# Designing a minibinder against a BlaI/MecI/CopY family regulator

The target is a BlaI/MecI/CopY family transcriptional regulator from Oscillospiraceae.

Target sequence: MNRLSDSEFTIMQEIWSRSGPVTAGGLVEAFSERRGWKIQTVSTFLTRLVDKGMLTCEKHGGQNLYRVAVSEADYRAGETRDFLREVHGGSVQSFFAALGSPGSLSGAEIEELRRWLDGEGTK

Starting binder sequence: SEEKVQAVASEAYGELLQAMIEIIKEAKDLEEAQERFDEAYDVVKAKAMEQVKDESDEDKEELLRKVRRGKSVFGNILEFIFKRREAANQ

Backbone model:
């Protein structure tokens, strides 16, 4: 299961907002005031995110550098797809039937949404 | 019970879906859509949690997780739609 806890999602949102790799030390500044998280707590979440495949980790100059493995867009698409399959019996067709009510979405919008949910290319 | 949590979650998902459909029809832009959906979510969450107030803490936590997941999913869909509408108008 690749769903993120609230704390894990919060850290990923910060990481997704940054350019390039991050360290636990660089992240702790973002969370010390808002959450009271210390570097050990941040490091524990980062290890979990690597284990879940959201980040990669490499050692550089005696410290761990973490890089995004799954973009925010890909995470959101996957989360949405998994939910709809679980709720609508493994198919998004009943979901689209609900969206087909008059005045909601254009045909072009439905097609764009379908492509997003059914798998734009794998990348 | 697990059956109670699932029944309440299913009702909440339907309510969030209906709110999303109304917002797709009526909201002018992403900012309004998100504001209206956050309001709908708060109402749906409060109703759902009231229905399980006498259940175990484990069941309450599971329901909250399910309802939050529904908010995240339908929120992703709203964001996708309104961002594409804004791009099409520009």
């Amino acid at each position: 299961m690749n769903r993120l806890s609230d704390s894990e999602f919060t850290i990923m949102q910060e990481i997704w907002s940054r350019s390039g790799p991050v360290t636990a030390g660089g992240l702790v500044e973002a969370f010390s005031e808002r959450r009271g998280w210390k570097i050990q707590t941040v490091s524990t979440f980062l290890t979990r995110l690597v284990d879940k495949g959201m980040l990669t980790c490499e050692k550089h100059g005696g410290q761990n550098l973490y890089r995004v493995a799954v973009s925010e867009a890909d995470y959101r698409a996957g989360e949405t797809r998994d939910f709809l399959r679980e709720v609508h019996g493994g198919s998004v067709q009943s979901f689209f039937a609900a969206l087909g009510s008059p005045g909601s979405l254009s045909g072009a919008e439905i097609e764009e949404l379908r492509r997003w949910l059914d798998g734009e290319g794998t990348k | 019970s697990e059956e109670k949590v699932q029944a309440v979650a299913s009702e909440a998902y339907g309510e969030l879906l209906q709110a999303m459909i109304e917002i797709i029809k009526e909201a002018k832009d992403l900012e309004e859509a998100q504001e209206r959906f956050d309001e709908a979510y708060d109402v749906v969450k409060a109703k759902a949690m009231e229905q399980v107030k006498d259940e175990s803490d484990e069941d309450k936590e599971e329901l909250l997780r399910k309802v939050r997941r529904g908010k995240s999913v339908f929120g992703n869909i709203l964001e996708f739609i309104f961002k594409r509408r804004e791009a099409a108008n520009q």

Every structure and outcome below is a computed prediction, and none is a laboratory measurement.

Round 1. What happens when the starting binder takes Tyr13 to Arg in helix 1 and Ile77 to Leu in helix 3? Prediction: The pair is predicted to be deleterious. Tyr13 originally rests on the target's Phe83 and Val87, and Ile77 on its Thr80, Phe95 and Leu113. The variant cannot be placed reliably, so its contacts are unknown. A charge on a greasy patch or a differently branched side chain could each be responsible. The starting design remains the running best.

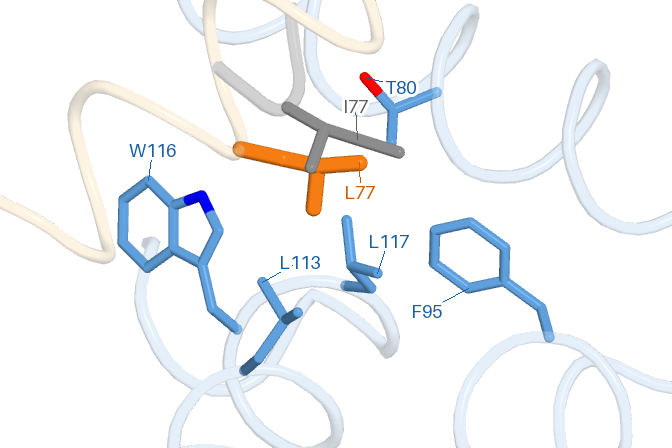
Ile77 to Leu, with the old side chain in gray, the new one in orange and target residues including Thr80, Phe95 and Leu113 in blue. The close-ups each come from a single predicted structure, whose polar contacts are dashed; the text follows the consensus of the predictions, so the two can differ.

Round 2. How does the binder fare with Ile24 to Leu in helix 1 and Ser72 to Arg in helix 3? Prediction: It is predicted to bind more tightly. Leu24 keeps the contact with target Leu105 and adds Ser104. Where Ser72 hydrogen bonds to target Glu79, Arg72 forms salt bridges with Glu79 and Asp6 and lies against Phe9. A long, positive side chain seems to suit this acidic spot, though either replacement may contribute. Both are carried forward.

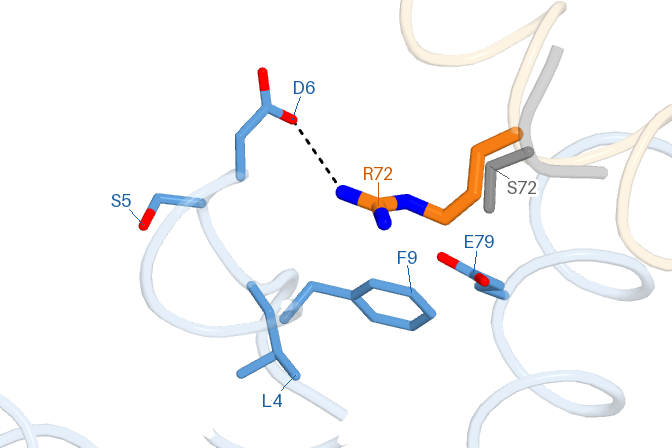
Ser72 to Arg, beside target Asp6, Phe9 and Glu79.

Round 3. Does Arg84 to Lys, late in the binder's helix 3, make a difference? Prediction: The replacement is predicted to be neutral. Arg84 forms a salt bridge with target Glu112, which lysine only grazes. That bridge apparently adds little, perhaps because water competes well for both charges. The running best keeps Arg84.

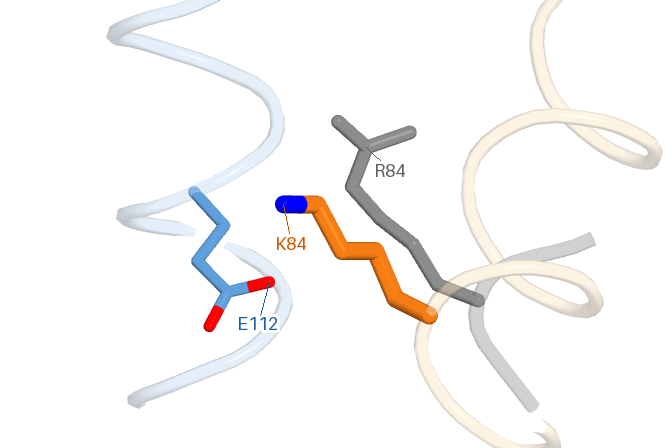
Arg84 to Lys, with target Glu112.

Round 4. What comes of Phe74 to Tyr, which adds a hydroxyl to a ring in the binder's helix 3? Prediction: It is expected to enhance affinity. Both rings sit against target Phe83, so the contacts here do not explain the gain. Tyr74 joins the running best.

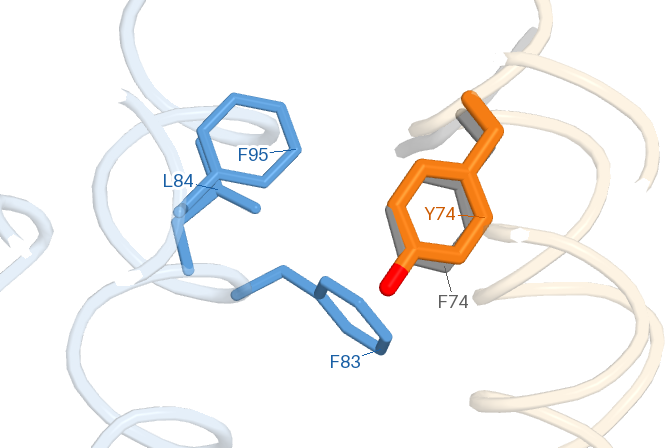
Phe74 to Tyr, among target Phe83, Leu84 and Phe95.

Round 5. What if the binder takes Tyr13 to Leu along with Phe80 to Tyr in helix 3? Prediction: The variant is inferior by the score. Leu13 holds on to target Phe83 but no longer reaches Val87. Tyr80 keeps target Leu113 and Trp116 but gives up Glu112. Thinner packing at either site may account for the decline, and neither replacement is kept.

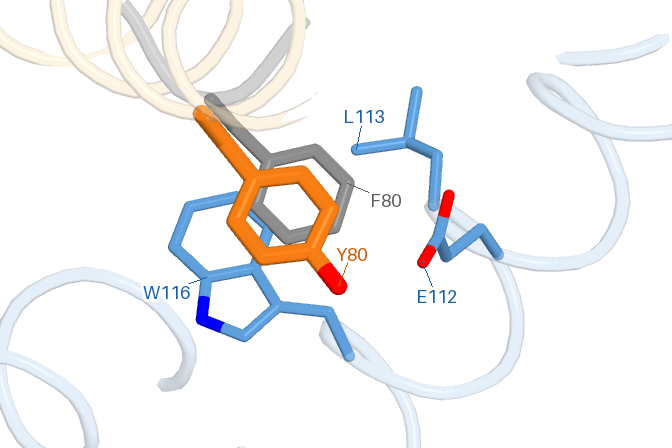
Phe80 to Tyr, near target Glu112, Leu113 and Trp116.

Round 6. How do Arg69 to Lys and Asn76 to Lys, both in the binder's helix 3, play out? Prediction: The predicted effect is negative. Lys69 still meets target Phe83 but loses Arg3 and the salt bridge to Glu86. Asn76 hydrogen bonds to the target's Arg76, Glu79 and Thr80, whereas Lys76 simply leans on its Trp116. The bridge from binder Arg68 to target Asp6 also goes. An amide both donates and accepts hydrogen bonds, a role lysine probably cannot fill, although the two replacements are not separated here. The running best stands.

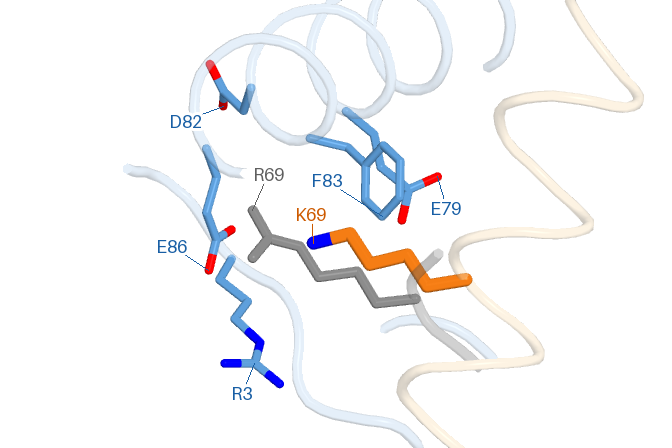
Arg69 to Lys, with target Arg3, Phe83 and Glu86.

Round 7. What follows from pairing Tyr13 to Met with Arg85 to Ile, near the end of the binder's helix 3? Prediction: The pair is predicted to be strongly deleterious. Met13, like leucine before it, touches target Phe83 but misses Val87. Arg85 forms a salt bridge with target Glu109 and a hydrogen bond to the backbone of Ser104, while Ile85 hardly reaches Glu109. Binder Leu24 and Ile81 also lose their respective contacts with target Ser104 and Glu109. Weakening two separate patches may explain the size of the drop. Both replacements are discarded.

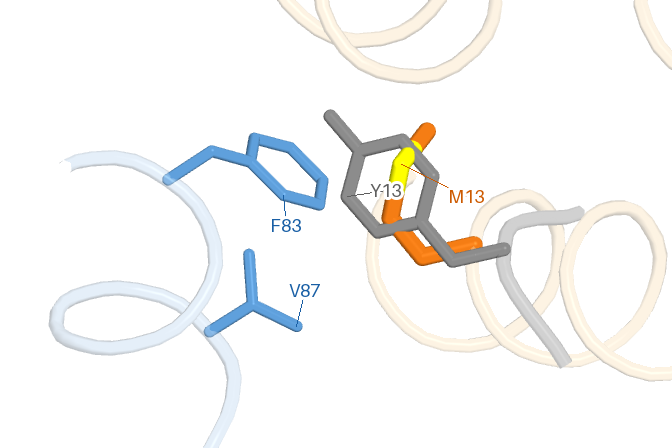
Tyr13 to Met, beside target Phe83 and Val87.

Round 8. Where do Leu64 to Glu and Val73 to Ala, both in helix 3, leave the binder? Prediction: The combination is predicted to be beneficial. Position 64 has no lasting contact with the target in either form, and Ala73 meets target Thr80 and Phe83 just as valine does. Elsewhere, binder Lys25 gains a hydrogen bond to target Ser101. Alanine favors helices more than valine and might allow a closer fit, but the contacts do not show which replacement matters. Both enter the running best.

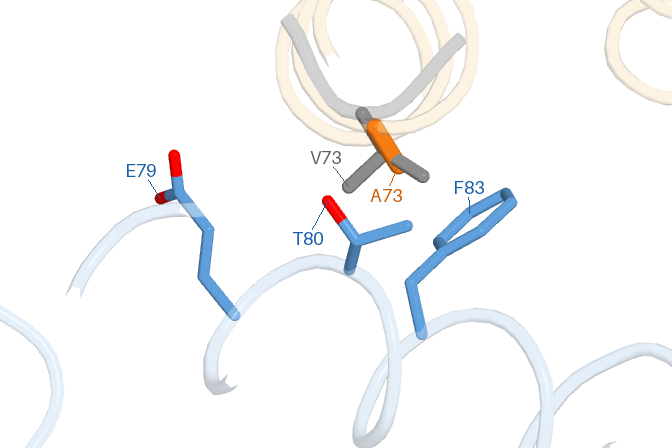
Val73 to Ala, with target Glu79, Thr80 and Phe83.

Round 9. What is the effect of Gly70 to Leu with Arg72 to Glu in the binder's helix 3? Prediction: The variant is predicted to bind more weakly. Leu70 settles against target Phe83, which glycine only skims. Glu72, however, loses arginine's contact with target Phe9 and its bridge to Glu79, and binder Arg68 parts from target Asp6. Placing an acid near other acids is a plausible cause, though bulk at position 70 could also count. Neither is adopted.

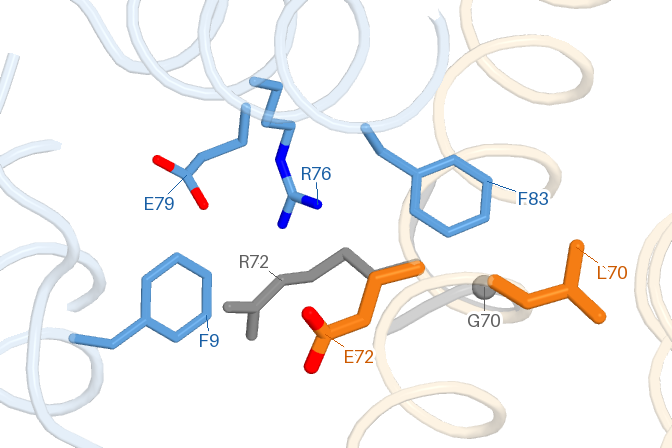
Arg72 to Glu and Gly70 to Leu, with target Phe9, Arg76, Glu79 and Phe83.

Round 10. How does the binder respond to Arg69 to Lys combined with Arg85 to Asn? Prediction: The pair is expected to reduce affinity. This time Lys69 preserves arginine's contacts, including the bridge to target Glu86. Asn85 offers target Glu109 a hydrogen bond in place of a salt bridge and falls short of the Ser104 backbone. The visible losses point toward position 85 without clearing Lys69. The running best is unchanged.

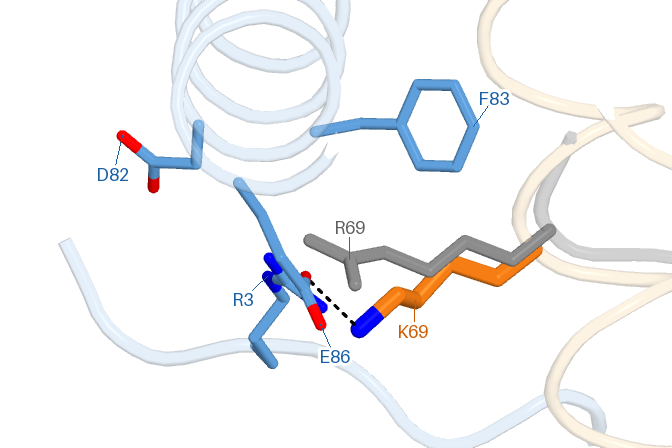
Arg69 to Lys, near target Arg3, Asp82, Phe83 and Glu86.

Round 11. What does the binder's Arg85 to Leu do on its own? Prediction: Its predicted effect is negative. Leucine just brushes target Glu109, and its side chain can supply neither the salt bridge nor the hydrogen bond to target Ser104. In helix 1, binder Ile21, Leu24 and Lys25 also shed contacts. This lone replacement shows that Arg85 matters in the model, possibly because it steadies the target loop that helix 1 also holds. Arginine stays.

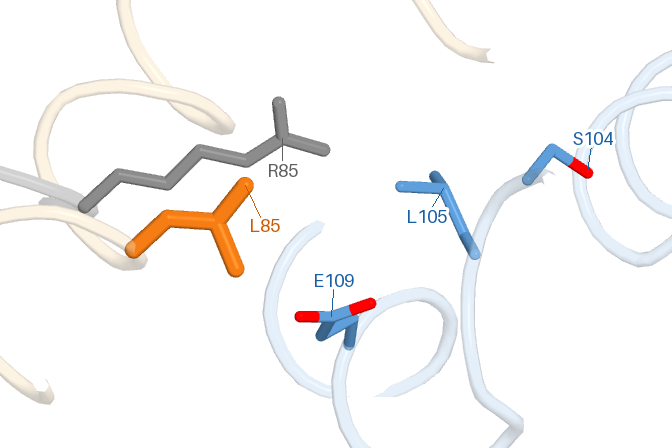
Arg85 to Leu, with target Ser104, Leu105 and Glu109.

Round 12. What about Arg72 to Asp together with Arg85 to Asn? Prediction: This binder is inferior by the score. Asp72 lets go of target Phe9 and Glu79, much as glutamate does in round 9, and Asn85 again manages only a hydrogen bond to target Glu109. Each replacement removes a positive charge facing an acidic residue, so both may contribute. Neither goes forward.

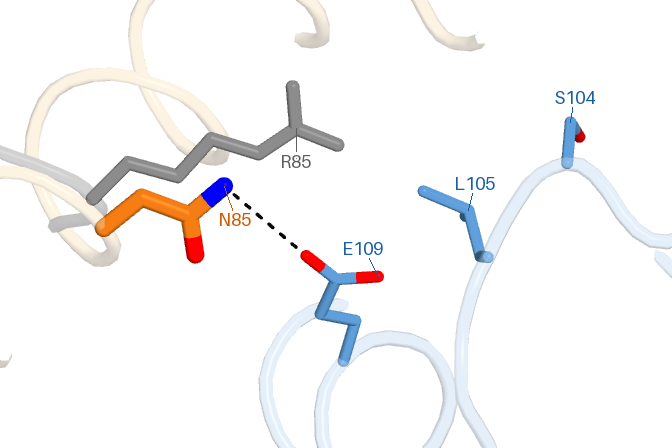
Arg85 to Asn, beside target Ser104, Leu105 and Glu109.

Round 13. How do Lys25 to His in helix 1 and Arg85 to Thr affect the binder? Prediction: Weaker binding is predicted. His25 trades lysine's hydrogen bond to target Ser101, and its packing along Gly103 and Ser104, for a hydrogen bond to the Gly103 backbone. Thr85 has no persistent partner on the target. Given round 11, losing Arg85 could be explanation enough, which leaves histidine's share uncertain. The running best holds.

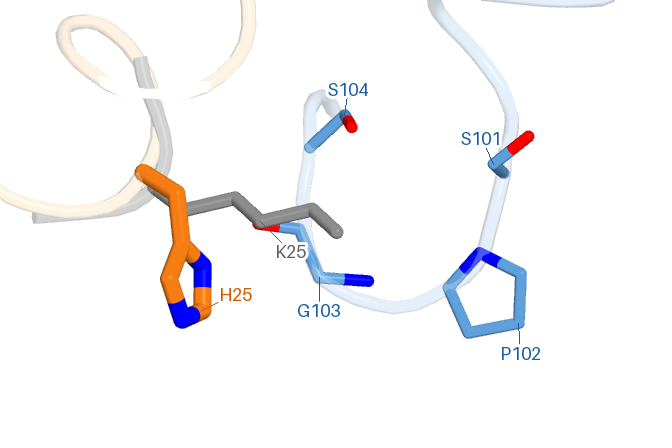
Lys25 to His, alongside target Ser101, Pro102, Gly103 and Ser104.

Round 14. Does Leu17 to Lys in the binder's helix 1 shift the balance? Prediction: Affinity is expected to stay about the same. Leu17 only skirts target His88, Phe95 and Leu99, whereas Lys17 lies against Phe95. Binder Tyr74 also gains Phe95 but loses a hydrogen bond it makes to target His88 in the running best, and binder Ile21 and Lys25 lose contacts too. Gains and losses may roughly cancel. Leu17 is retained.

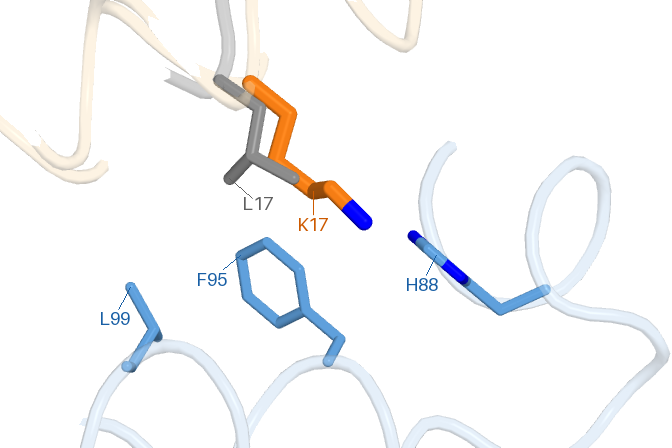
Leu17 to Lys, among target His88, Phe95 and Leu99.

Round 15. What happens when the binder combines Arg69 to Lys with Gly70 to His? Prediction: It is predicted to bind much more weakly. Lys69 keeps the bridge to target Glu86, though it stops packing against Arg3. His70 presses onto target Phe83, and binder Tyr13 loses that same ring. Histidine may be crowding tyrosine out, and a shortage of room would also fit round 9, but neither round changes position 70 alone. Both replacements are set aside.

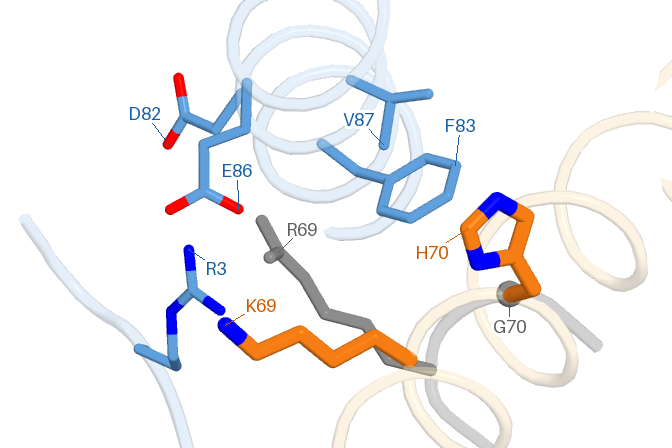
Arg69 to Lys and Gly70 to His, with target Arg3, Phe83, Glu86 and Val87.

Round 16. What is the result of Arg84 to Leu, which removes a charge from the binder? Prediction: The variant is about level by the score. Leu84 still rests against target Glu112, but the salt bridge is gone. Together with round 3, this suggests that the bridge is dispensable, in contrast to the polar contacts of neighboring Arg85. The running best keeps Arg84.

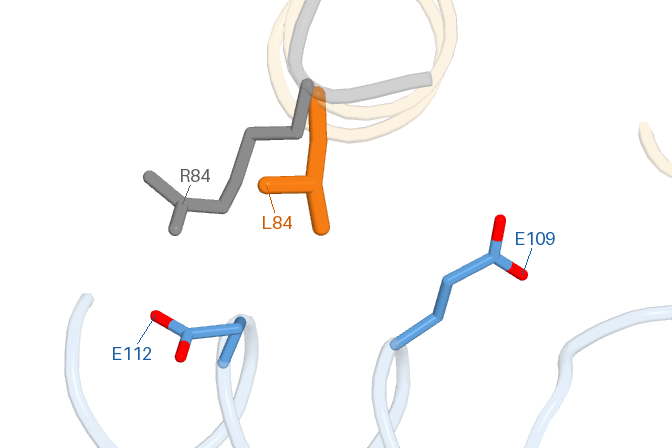
Arg84 to Leu, near target Glu109 and Glu112.

Round 17. How does the binder take Asn76 to Ile with Arg85 to Pro? Prediction: The pair is expected to reduce affinity sharply. Ile76 lies against target Arg76 and Trp116 but cannot reproduce asparagine's hydrogen bonds. Pro85 loses hold of target Ser104 and Glu109, and proline also tends to disrupt helices. Removing two polar anchors at once probably accounts for the large effect. Neither replacement is kept.

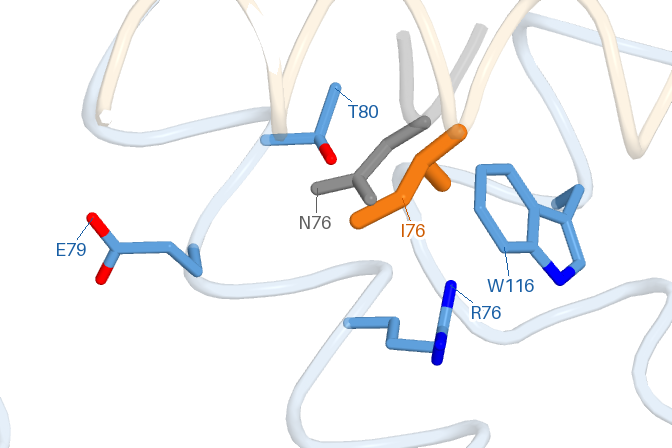
Asn76 to Ile, with target Arg76, Glu79, Thr80 and Trp116.

Round 18. What does Lys25 to Gln do to the binder? Prediction: It is predicted to be neutral. Gln25 keeps the packing along target Gly103 and Ser104 but drops the hydrogen bond to Ser101, while binder Glu79 gains a salt bridge with target Arg76. Neither lysine's charge nor its hydrogen bond appears essential. Lys25 remains in place.

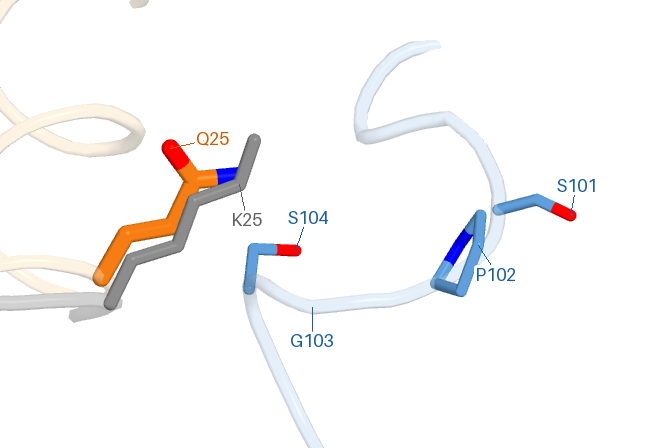
Lys25 to Gln, beside target Ser101, Pro102, Gly103 and Ser104.

The overall best is the design from round 8, which carries Ile24 to Leu, Leu64 to Glu, Ser72 to Arg, Val73 to Ala and Phe74 to Tyr. It is far superior to the start by the score, and its interface is modelled with confidence.

Final binder sequence: SEEKVQAVASEAYGELLQAMIEILKEAKDLEEAQERFDEAYDVVKAKAMEQVKDESDEDKEELERKVRRGKRAYGNILEFIFKRREAANQ

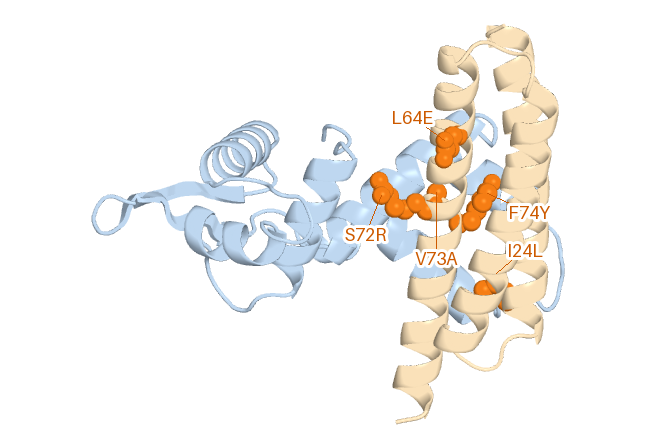
The whole final complex, with the target in pale blue, the binder in pale orange and the side chains that differ from the start as orange spheres.

For this target, the predictions favor a hydrophobic center flanked by well-placed positive charges. In helix 3, Ile77 meets the target's Thr80, Leu84, Phe95 and Leu113, Phe80 meets its Leu113 and Trp116, and Ile81 its Leu105. In helix 1, Met20, Ile21 and Leu24 cover target Phe95, Leu99 and Leu105. Around target Phe83, the favored binder has tyrosines at 13 and 74 and small residues at 70 and 73. Of these, only Tyr74 is shown to help on its own, perhaps through the hydrogen bond to target His88 seen in the final model.

Among the binder's polar positions, the clearest case is for arginine at 85, which reaches both target Glu109 and the Ser104 backbone. Paired replacements also support arginine at 72 facing target Glu79, asparagine at 76 for its hydrogen bond network and, less clearly, arginine at 69 facing target Glu86. Binder positions 17, 25 and 84 tolerate the single replacements tried. The predictions argue against giving up Arg85 and, more tentatively, against acids at 72, bulk at 70, and losing the ring at 13 or the amide at 76.